An arginine on a loop of the target, a YlxR family protein from Bacillota, sits in a site rich in basic side chains and faces the light chain of an antibody Fv.

Target: MKHIPQRMCVACRKMYPQNELIRLVRDNKTGEIKFDCDKKLFGRGAYICKNIDCIRNAEKKRGIERHFKCAVPKELYKAAEELI

Starting Fv: VH: EVQLVESGGGLVQPGGSLRLSCAASGFILKNFQMNWVRQAPGKGLEWVGEIINMYPEETTHYAESVKGRFTISRDDSKNSLYLQMNSLKTEDTAVYYCARDDPGSKSRDGDDEVYDPWGQGTTVTVSS VL: DIVMTQTPLSLSVTPGQPASISCKSSQSLLDSDGYTDLNWVLQKPGQSPQRLIYEVSNRVSGVPDRFSGSGSGTDFTLKISRVEAEDVGVYYCMQSLGHLTFGQGTKLEIK

Predicted structure:
């Protein structure tokens, strides 16, 4: 039986199978954050539920910024909303 | 190559002030959380404070031992970090390092993405 | 603050013999992405600190394979399988889950 890793949403702090979450990855030189829709990028990830409440709460509480310890442009959260 | 170079250390009397600088290269400093860490003679490493650009504003945090006396700031045009130290005490005598908080990971190409983002330090001596 | 506790605080080791350093954290260092944010740092005499190990067990490029890290949650260990003269210095565990905090350091000496 194939297991899908569990990851924690940065907003609601609950665990979900990784395939149910939005994954983002940070570039270590520029701080650029990319969506990893195919779950193929190497590196540390941040994870958010694919729902509007979690995305907006992550923006309000700066969940992505706190996780990556880097600046996050406001447009990133709007782009996340478009993926749900 | 990621590098951090500290400068501005020196001898200062108690109650005095000093400003340390940290010049960064190889990465865009303003996009990352940056830290000051110090080491008193013969002692271990101690976190001093941090700065992160959390849109729409910067956020700073400080160790209780320096809160109210030390201020961390940045000059984005120079890709540089600063530590303003006021009301210095003899217990502030230490080597001061700037550091990026990089948890590390492997890159897609198999190279380590762990940089050792500590400078070589600058020495502050507070004595009369 | 996350408190890091190292034992022992000093080691005196015959060259070629193993060494082991323990580090305990006041809370789990497991991050939301499944990584454990525990590092080992060596400060050689007269030098600035340098990272040896990241994410519990991963050696930084150029670190000899006689160094190994292990552990999970709150309990971590650094092992040196055969201590050499160049290994002298002070070893710190360091967590990066929150703002940086460090163990007290373990001074390694050759006897």
């Amino acid at each position: 039986m194939k297991h899908i890793p569990q990851r924690m949403c940065v907003a609601c702090r609950k665990m979900y199978p990784q395939n149910e979450l939005i994954r983002l990855v940070r570039d270590n030189k520029t701080g650029e954050i990319k969506f990893d829709c195919d779950k193929k990028l190497f590196g540390r990830g941040a994870y958010i539920c694919k729902n509007i409440d979690c995305i907006r709460n992550a923006e309000k509480k700066r969940g992505i910024e706190r996780h990556f310890k880097c600046a996050v442009p406001k447009e990133l959260y709007k782009a996340a909303e478009e993926l749900i | 190559e990621v590098q951090l170079v500290e400068s501005g250390g020196g001898l200062v009397q108690p109650g005095g002030s000093l400003r340390l600088s940290c010049a960064a290269s190889g990465f865009i400093l303003k996009n990352f959380q940056m830290n000051w860490v110090r080491q008193a003679p013969g002692k271990g490493l101690e976190w001093v404070g941090e700065i992160i650009n959390m849109y729409p504003e910067e956020t700073t945090h400080y160790a209780e031992s320096v809160k109210g006396r030390f201020t961390i700031s940045r000059d984005d045009s120079k890709n540089s970090l600063y530590l303003q130290m006021n009301s210095l005490k003899t217990e502030d005598t230490a080597v001061y390092y700037c550091a990026r908080d990089d948890p590390g990971s492997k890159s897609r190409d198999g190279d380590d993405e762990v940089y050792d983002p500590w400078g070589q330090g600058t020495t502050v001596t507070v004595s009369s | 603050d996350i408190v890091m506790t190292q034992t022992p605080l000093s080691l005196s080791v015959t060259p070629g013999q193993p060494a082991s350093i323990s580090c305990k954290s006041s809370q789990s260092l497991l991050d939301s992405d499944g990584y454990t944010d525990l590092n080992w740092v060596l400060q050689k005499p007269g030098q600035s600190p340098q990272r040896l190990i990241y994410e519990v067990s991963n050696r930084v490029s150029g670190v000899p394979d006689r160094f190994s890290g292990s552990g999970s949650g709150t309990d971590f260990t650094l092992k040196i399988s055969r201590v050499e003269a160049e290994d002298v210095g002070v070893y710190y565990c360091m967590q990066s889950l929150g703002h940086l905090t460090f163990g007290q350091g373990t001074k390694l000496e050759i006897k």

Every structure and outcome here is computed, and none is measured in a laboratory. Numbering runs sequentially along each chain; binder residues carry VH or VL, and unprefixed residues belong to the target. Each trial modifies the reference, the best design so far, which is initially the starting Fv.

In trial 1, VH N31H + VL D31Y is likely a large setback. In the reference, VH Asn31 hydrogen-bonds to the backbones of Thr30 and Ala71, and VL Asp31 forms a salt bridge with Arg44. The variant cannot be placed reliably, so the lost charge is only a candidate explanation.

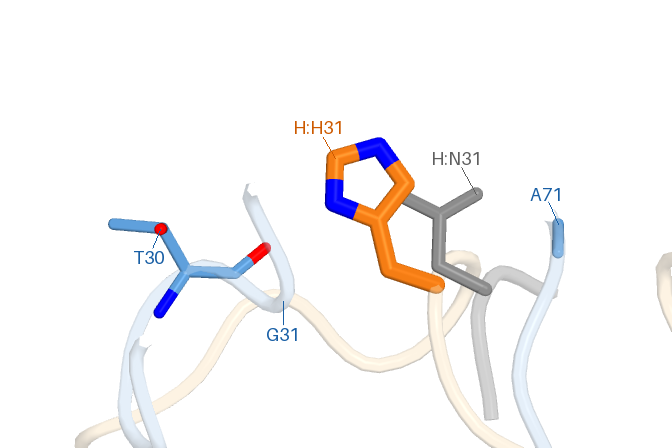
VH N31H near Thr30, Gly31 and Ala71, with the old side chain gray, the new one orange and target residues blue. In every panel, a dashed line is a polar contact in that particular model; a bond that most other predictions lack is treated as absent in the text.

With VH V114Y in trial 2, predicted engagement with the target remains steady. Neither side chain at this CDR-H3 position makes a lasting target contact, which may explain the indifference. The reference is kept.

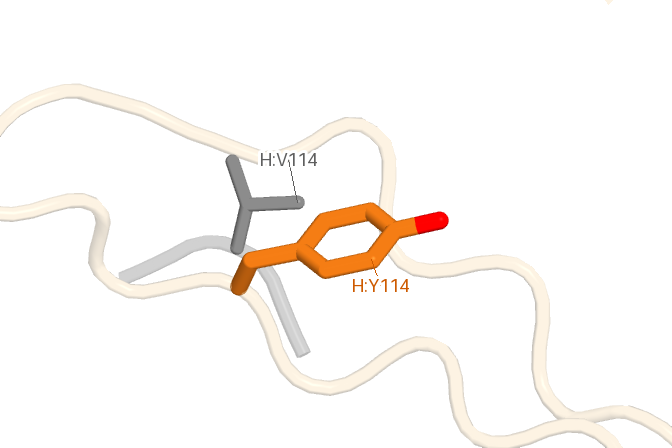
VH V114Y, with no target residue near enough to draw.

For trial 3, VH F32E + VH P103Q + VH R108W + VL S32Y, predicted binding suffers severely. Beforehand, VH Phe32 rests against Arg26 and Asn28 through Gly31, VH Pro103 against Arg44, and VH Arg108 against Phe42, while VL Ser32 hydrogen-bonds to Met8 and His67. No dependable complex emerges, and no single swap can be blamed.

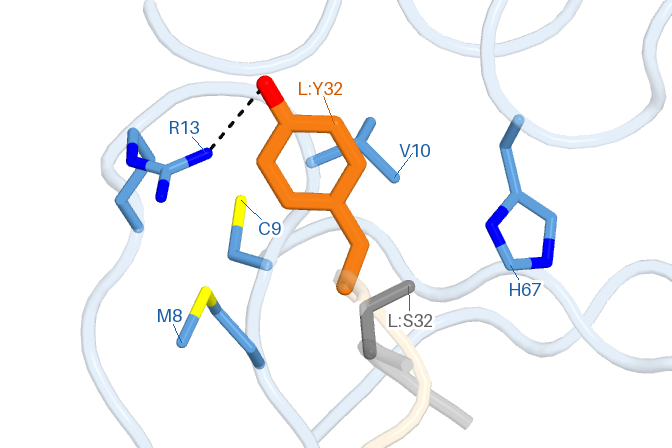
VL S32Y beside Met8, Val10, Arg13 and His67.

In trial 4, VH P103F + VL D37E is expected to make the binder inferior to the reference. Both original residues meet Arg44, the proline by packing and the aspartate by a salt bridge. Larger replacements may crowd the arginine even with charge conserved, but the new arrangement is too uncertain to tell.

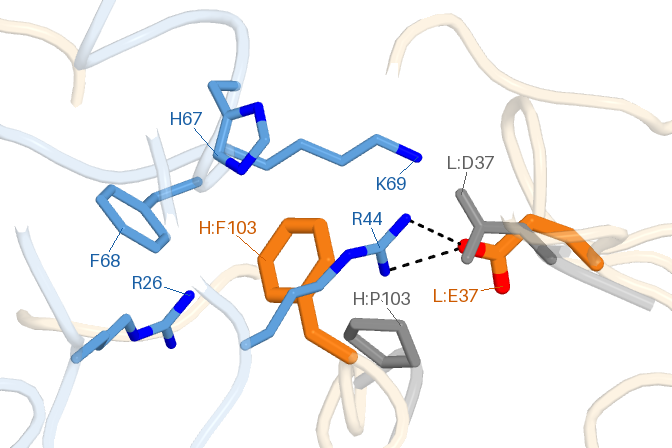
VH P103F + VL D37E with Arg26, Arg44 and His67 through Lys69.

In trial 5, VH Q33L is likely an improvement, and it becomes the reference. Like the glutamine, this CDR-H1 leucine lies against Lys69 and shares a backbone hydrogen bond with it. A nonpolar side chain plausibly suits the lysine's hydrocarbon stem better. A close approach of like charges, VH Arg100 and Arg26, also disappears.

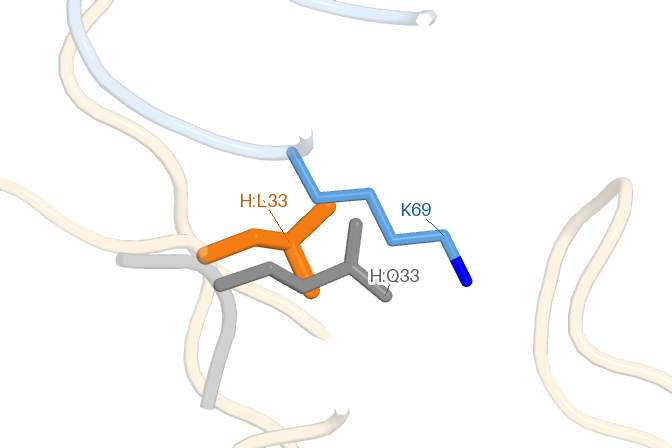
VH Q33L beside Lys69.

With VH R100H + VH P103R + VH K106W + VL Y35W in trial 6, modelled engagement fades sharply. The pose shifts, and VH His100 lacks the arginine's hydrogen bond to the Asn28 backbone. VH Trp106 only grazes the target, as the lysine does, and VL Trp35 preserves contact with Arg44. VH Arg103 bonds to the His67 backbone but brings positive charge beside Arg44 and Lys69, so repulsion may contribute.

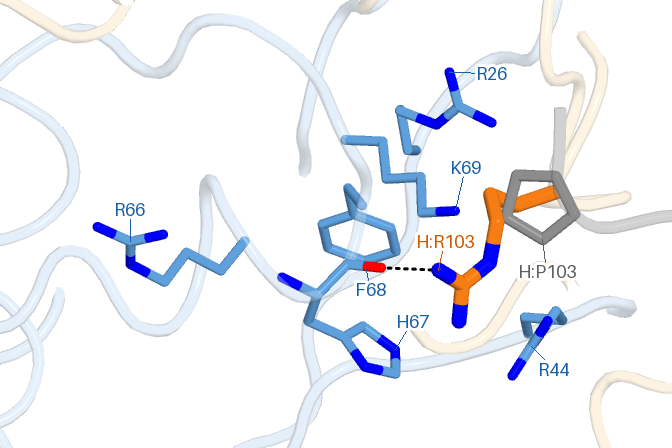
VH P103R among Arg26, Arg44 and Arg66 through Lys69.

For trial 7, VL Y35N + VL S96D, predicted binding is essentially unaffected, and the reference stays. VL Asn35 gives up most of the tyrosine's contact with Arg44, while VL Asp96 keeps a backbone hydrogen bond to Lys69. The Fv shifts, pairing VH Glu50 with Arg66 but losing VH Phe32 packing, so gains and losses may cancel.

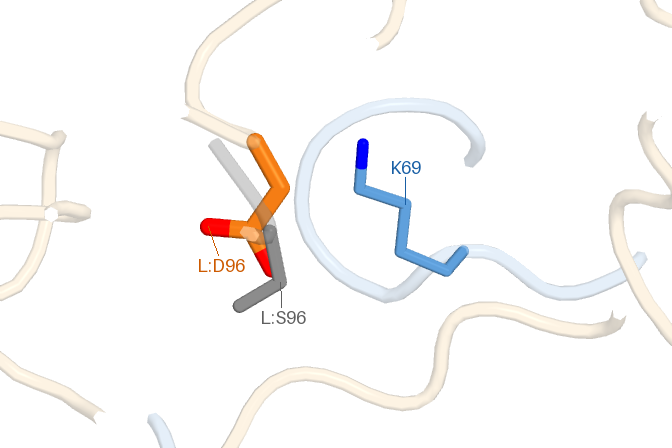
VL S96D beside Lys69.

In trial 8, VH D112Y is predicted to bind less well than the reference. The CDR-H3 aspartate has no persistent partner on the target, whereas the tyrosine touches and hydrogen-bonds to Asn28. However, hydrogen bonds from the VH Glu113 backbone to Asn28 and from VL Asp31 to His67 vanish, perhaps costing more than the ring adds.

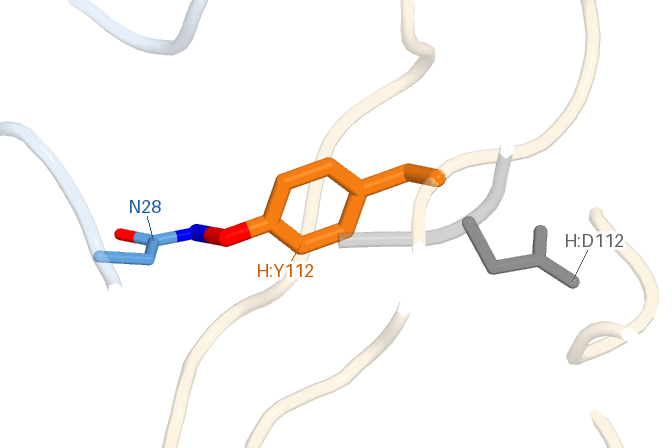
VH D112Y beside Asn28.

In trial 9, VH R100K + VH D102K + VH P103V + VL Y35D is likely a major setback. In the reference, VH Arg100 bonds to the Asn28 backbone, VH Asp102 forms a salt bridge with Arg26, and VH Pro103 and VL Tyr35 lean on Arg44. Reversing the charge facing Arg26 is one plausible cause, though the variant yields no trustworthy structure.

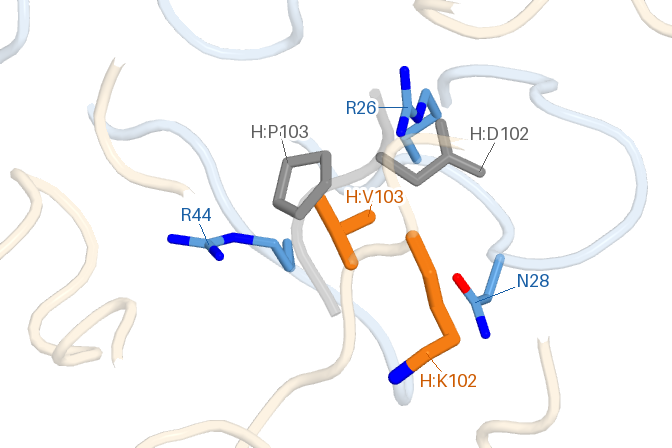
VH D102K + VH P103V with Arg26, Asn28 and Arg44.

With VH I52L in trial 10, computed engagement holds steady, and the swap is not kept. The CDR-H2 isoleucine touches Glu65, Lys69 and Cys70. Leucine retains Glu65 and Cys70, and its similar size and hydrophobicity apparently suffice.

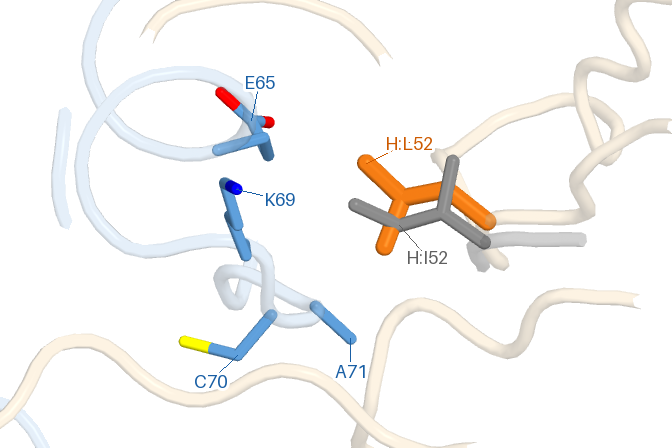
VH I52L with Glu65, Lys69, Cys70 and Ala71.

For trial 11, VH I52L + VH Y55S + VH D101I + VL S96D, predicted binding improves, giving a new reference. VH Leu52 sits as in trial 10, and VL Asp96 retains the backbone bond to Lys69. VH Ser55 keeps a backbone bond to Arg62 without the tyrosine's contact with Lys74, and VH Ile101 gives up a salt bridge to Lys69. Elsewhere, new hydrogen bonds join the VH Gly104 backbone to Arg44 and VL Asp33 to His67, while VH Glu113 releases Asn28. The gain may therefore be indirect, and it cannot be assigned to one swap.

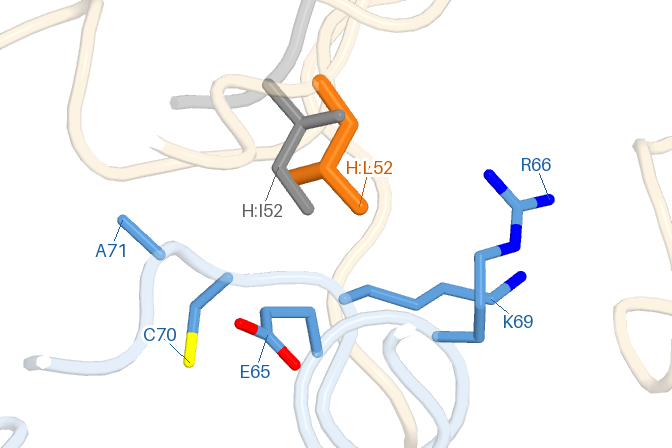
VH I52L with Glu65, Arg66 and Lys69 through Ala71.

In trial 12, VH K30D + VH D112Y is expected to make the binder superior to the reference, and both swaps carry forward. VH position 30 only brushes Ala71 with either side chain. VH Tyr112, unlike the aspartate, lies against Asn28 and Lys29 and bonds to Asn28 through its backbone, and VH Ser105 gains a bond to the Arg44 backbone. The contrast with trial 8 may arise because the VH Glu113 bond is already gone, or because VH K30D suits a basic target.

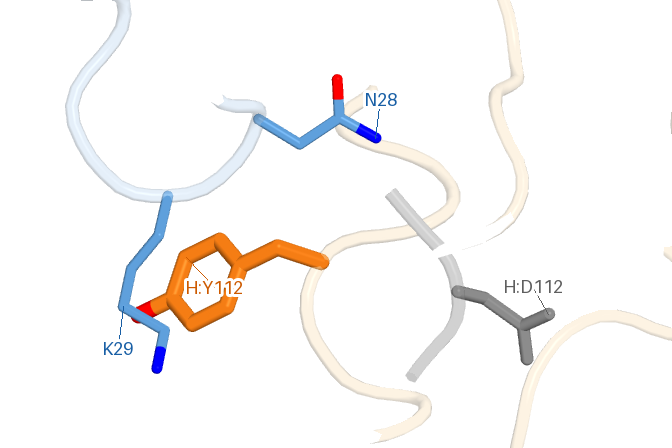
VH D112Y with Asn28 and Lys29, the old binder overlaid on the new pose.

In trial 13, VH L33G is likely a severe setback. The backbone bond to Lys69 survives, but the leucine's packing disappears, as do the contacts of VH Leu52 with Glu65 and Cys70 and of VH Pro103 with Lys69. Together with trial 5, this suggests that a side chain here, preferably nonpolar, supports the surrounding interface.

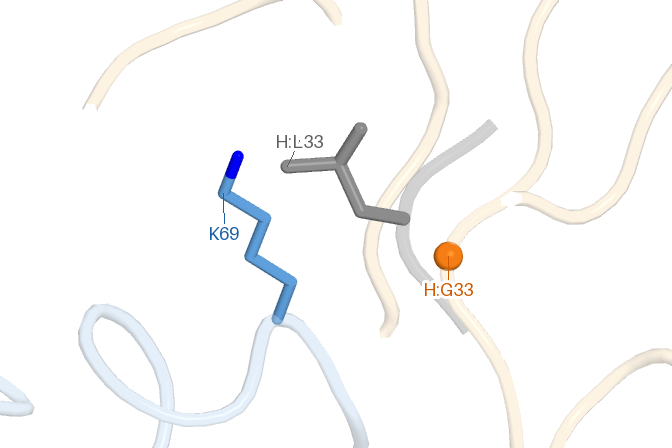
VH L33G beside Lys69.

With VL Y35N in trial 14, predicted engagement fades steeply. The CDR-L1 tyrosine rests against Arg44, which asparagine scarcely reaches, and a new salt bridge from VL Glu55 to Arg44 does not compensate. The ring seems important in this pose; the tolerance seen in trial 7 may reflect that variant's different background and shifted placement.

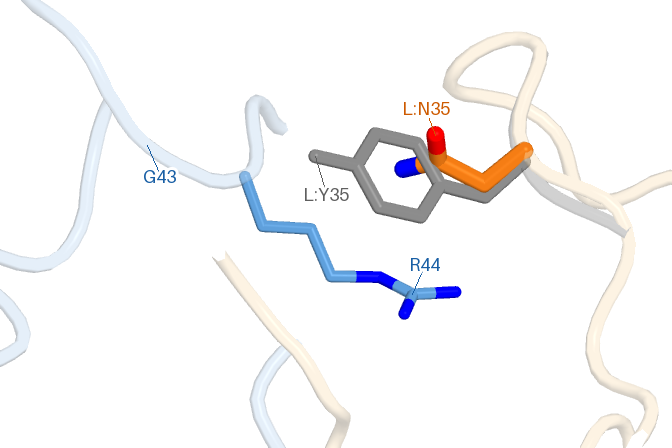
VL Y35N with Gly43 and Arg44.

For trial 15, VH R100W + VH S105N + VH S107R + VL D31T, modelled binding suffers greatly. VH Trp100 removes the like charge near Arg26, VH Asn105 keeps the bond to Arg44 but not the packing, and VH Arg107 loses the serine's faint contact with Phe42. VL Thr31 cannot form the salt bridge to Arg44, and the backbones of VH Met54 and VH Ser55 release Arg62. Any of these losses may contribute.

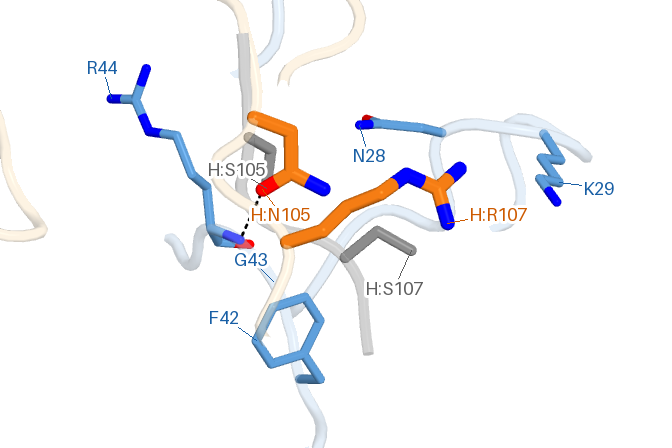
VH S105N + VH S107R with Asn28, Lys29 and Phe42 through Arg44.

In trial 16, VL D31Y is predicted to bind far less well than the reference. A bulky neutral ring replaces a carboxylate paired with Arg44, and no reliable placement remains. This isolates a swap from trial 1 and, consistent with the threonine in trial 15, suggests that the negative charge matters here.

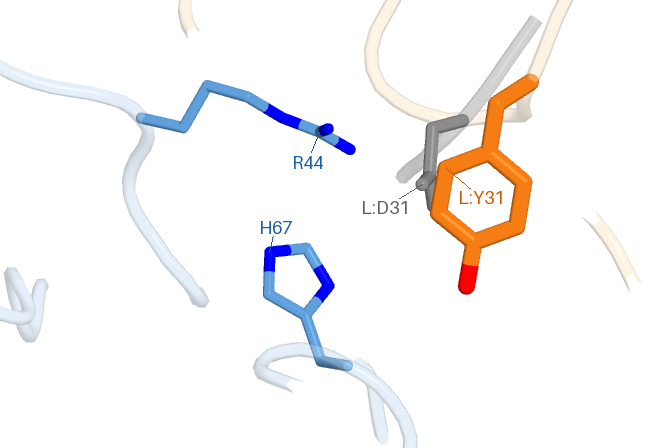
VL D31Y with Arg44 and His67.

The best design is that of trial 12, which carries VH K30D + VH Q33L + VH I52L + VH Y55S + VH D101I + VH D112Y + VL S96D. It is predicted to bind far better than the starting Fv, with a confidently modelled interface.

Final Fv: VH: EVQLVESGGGLVQPGGSLRLSCAASGFILDNFLMNWVRQAPGKGLEWVGEILNMSPEETTHYAESVKGRFTISRDDSKNSLYLQMNSLKTEDTAVYYCARIDPGSKSRDGDYEVYDPWGQGTTVTVSS VL: DIVMTQTPLSLSVTPGQPASISCKSSQSLLDSDGYTDLNWVLQKPGQSPQRLIYEVSNRVSGVPDRFSGSGSGTDFTLKISRVEAEDVGVYYCMQDLGHLTFGQGTKLEIK

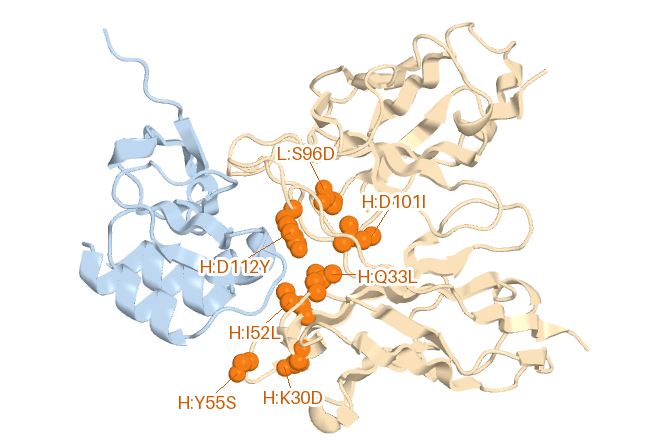
The whole final complex, with the target pale blue, the binder pale orange and side chains that differ from the start as orange spheres.

The predictions favor a binder that surrounds Arg44 with carboxylates at VL Asp31, VL Asp33 and VL Asp37, an aromatic ring at VL Tyr35, and the compact VH Pro103. Of these, VL Asp31 and VL Tyr35 have support from single swaps. At Lys69 they favor nonpolar packing from VH Leu33, alongside backbone hydrogen bonds from that residue, VL Asp96 and VL Gly98; a salt bridge there appears dispensable. Around this core, the favored design places a branched hydrophobic residue at VH position 52 against Glu65 and Cys70, VH Asp102 opposite Arg26, and VH Tyr112 against Asn28 and Lys29, although that tyrosine is favored only in company with other swaps. The predictions argue against removing the VL Asp31 charge, shrinking VH Leu33 to glycine or losing the VL Tyr35 ring in this pose. More tentatively, since the evidence comes from combined swaps, they disfavor positive charge at VH positions 102 and 103 and added bulk at VH position 103.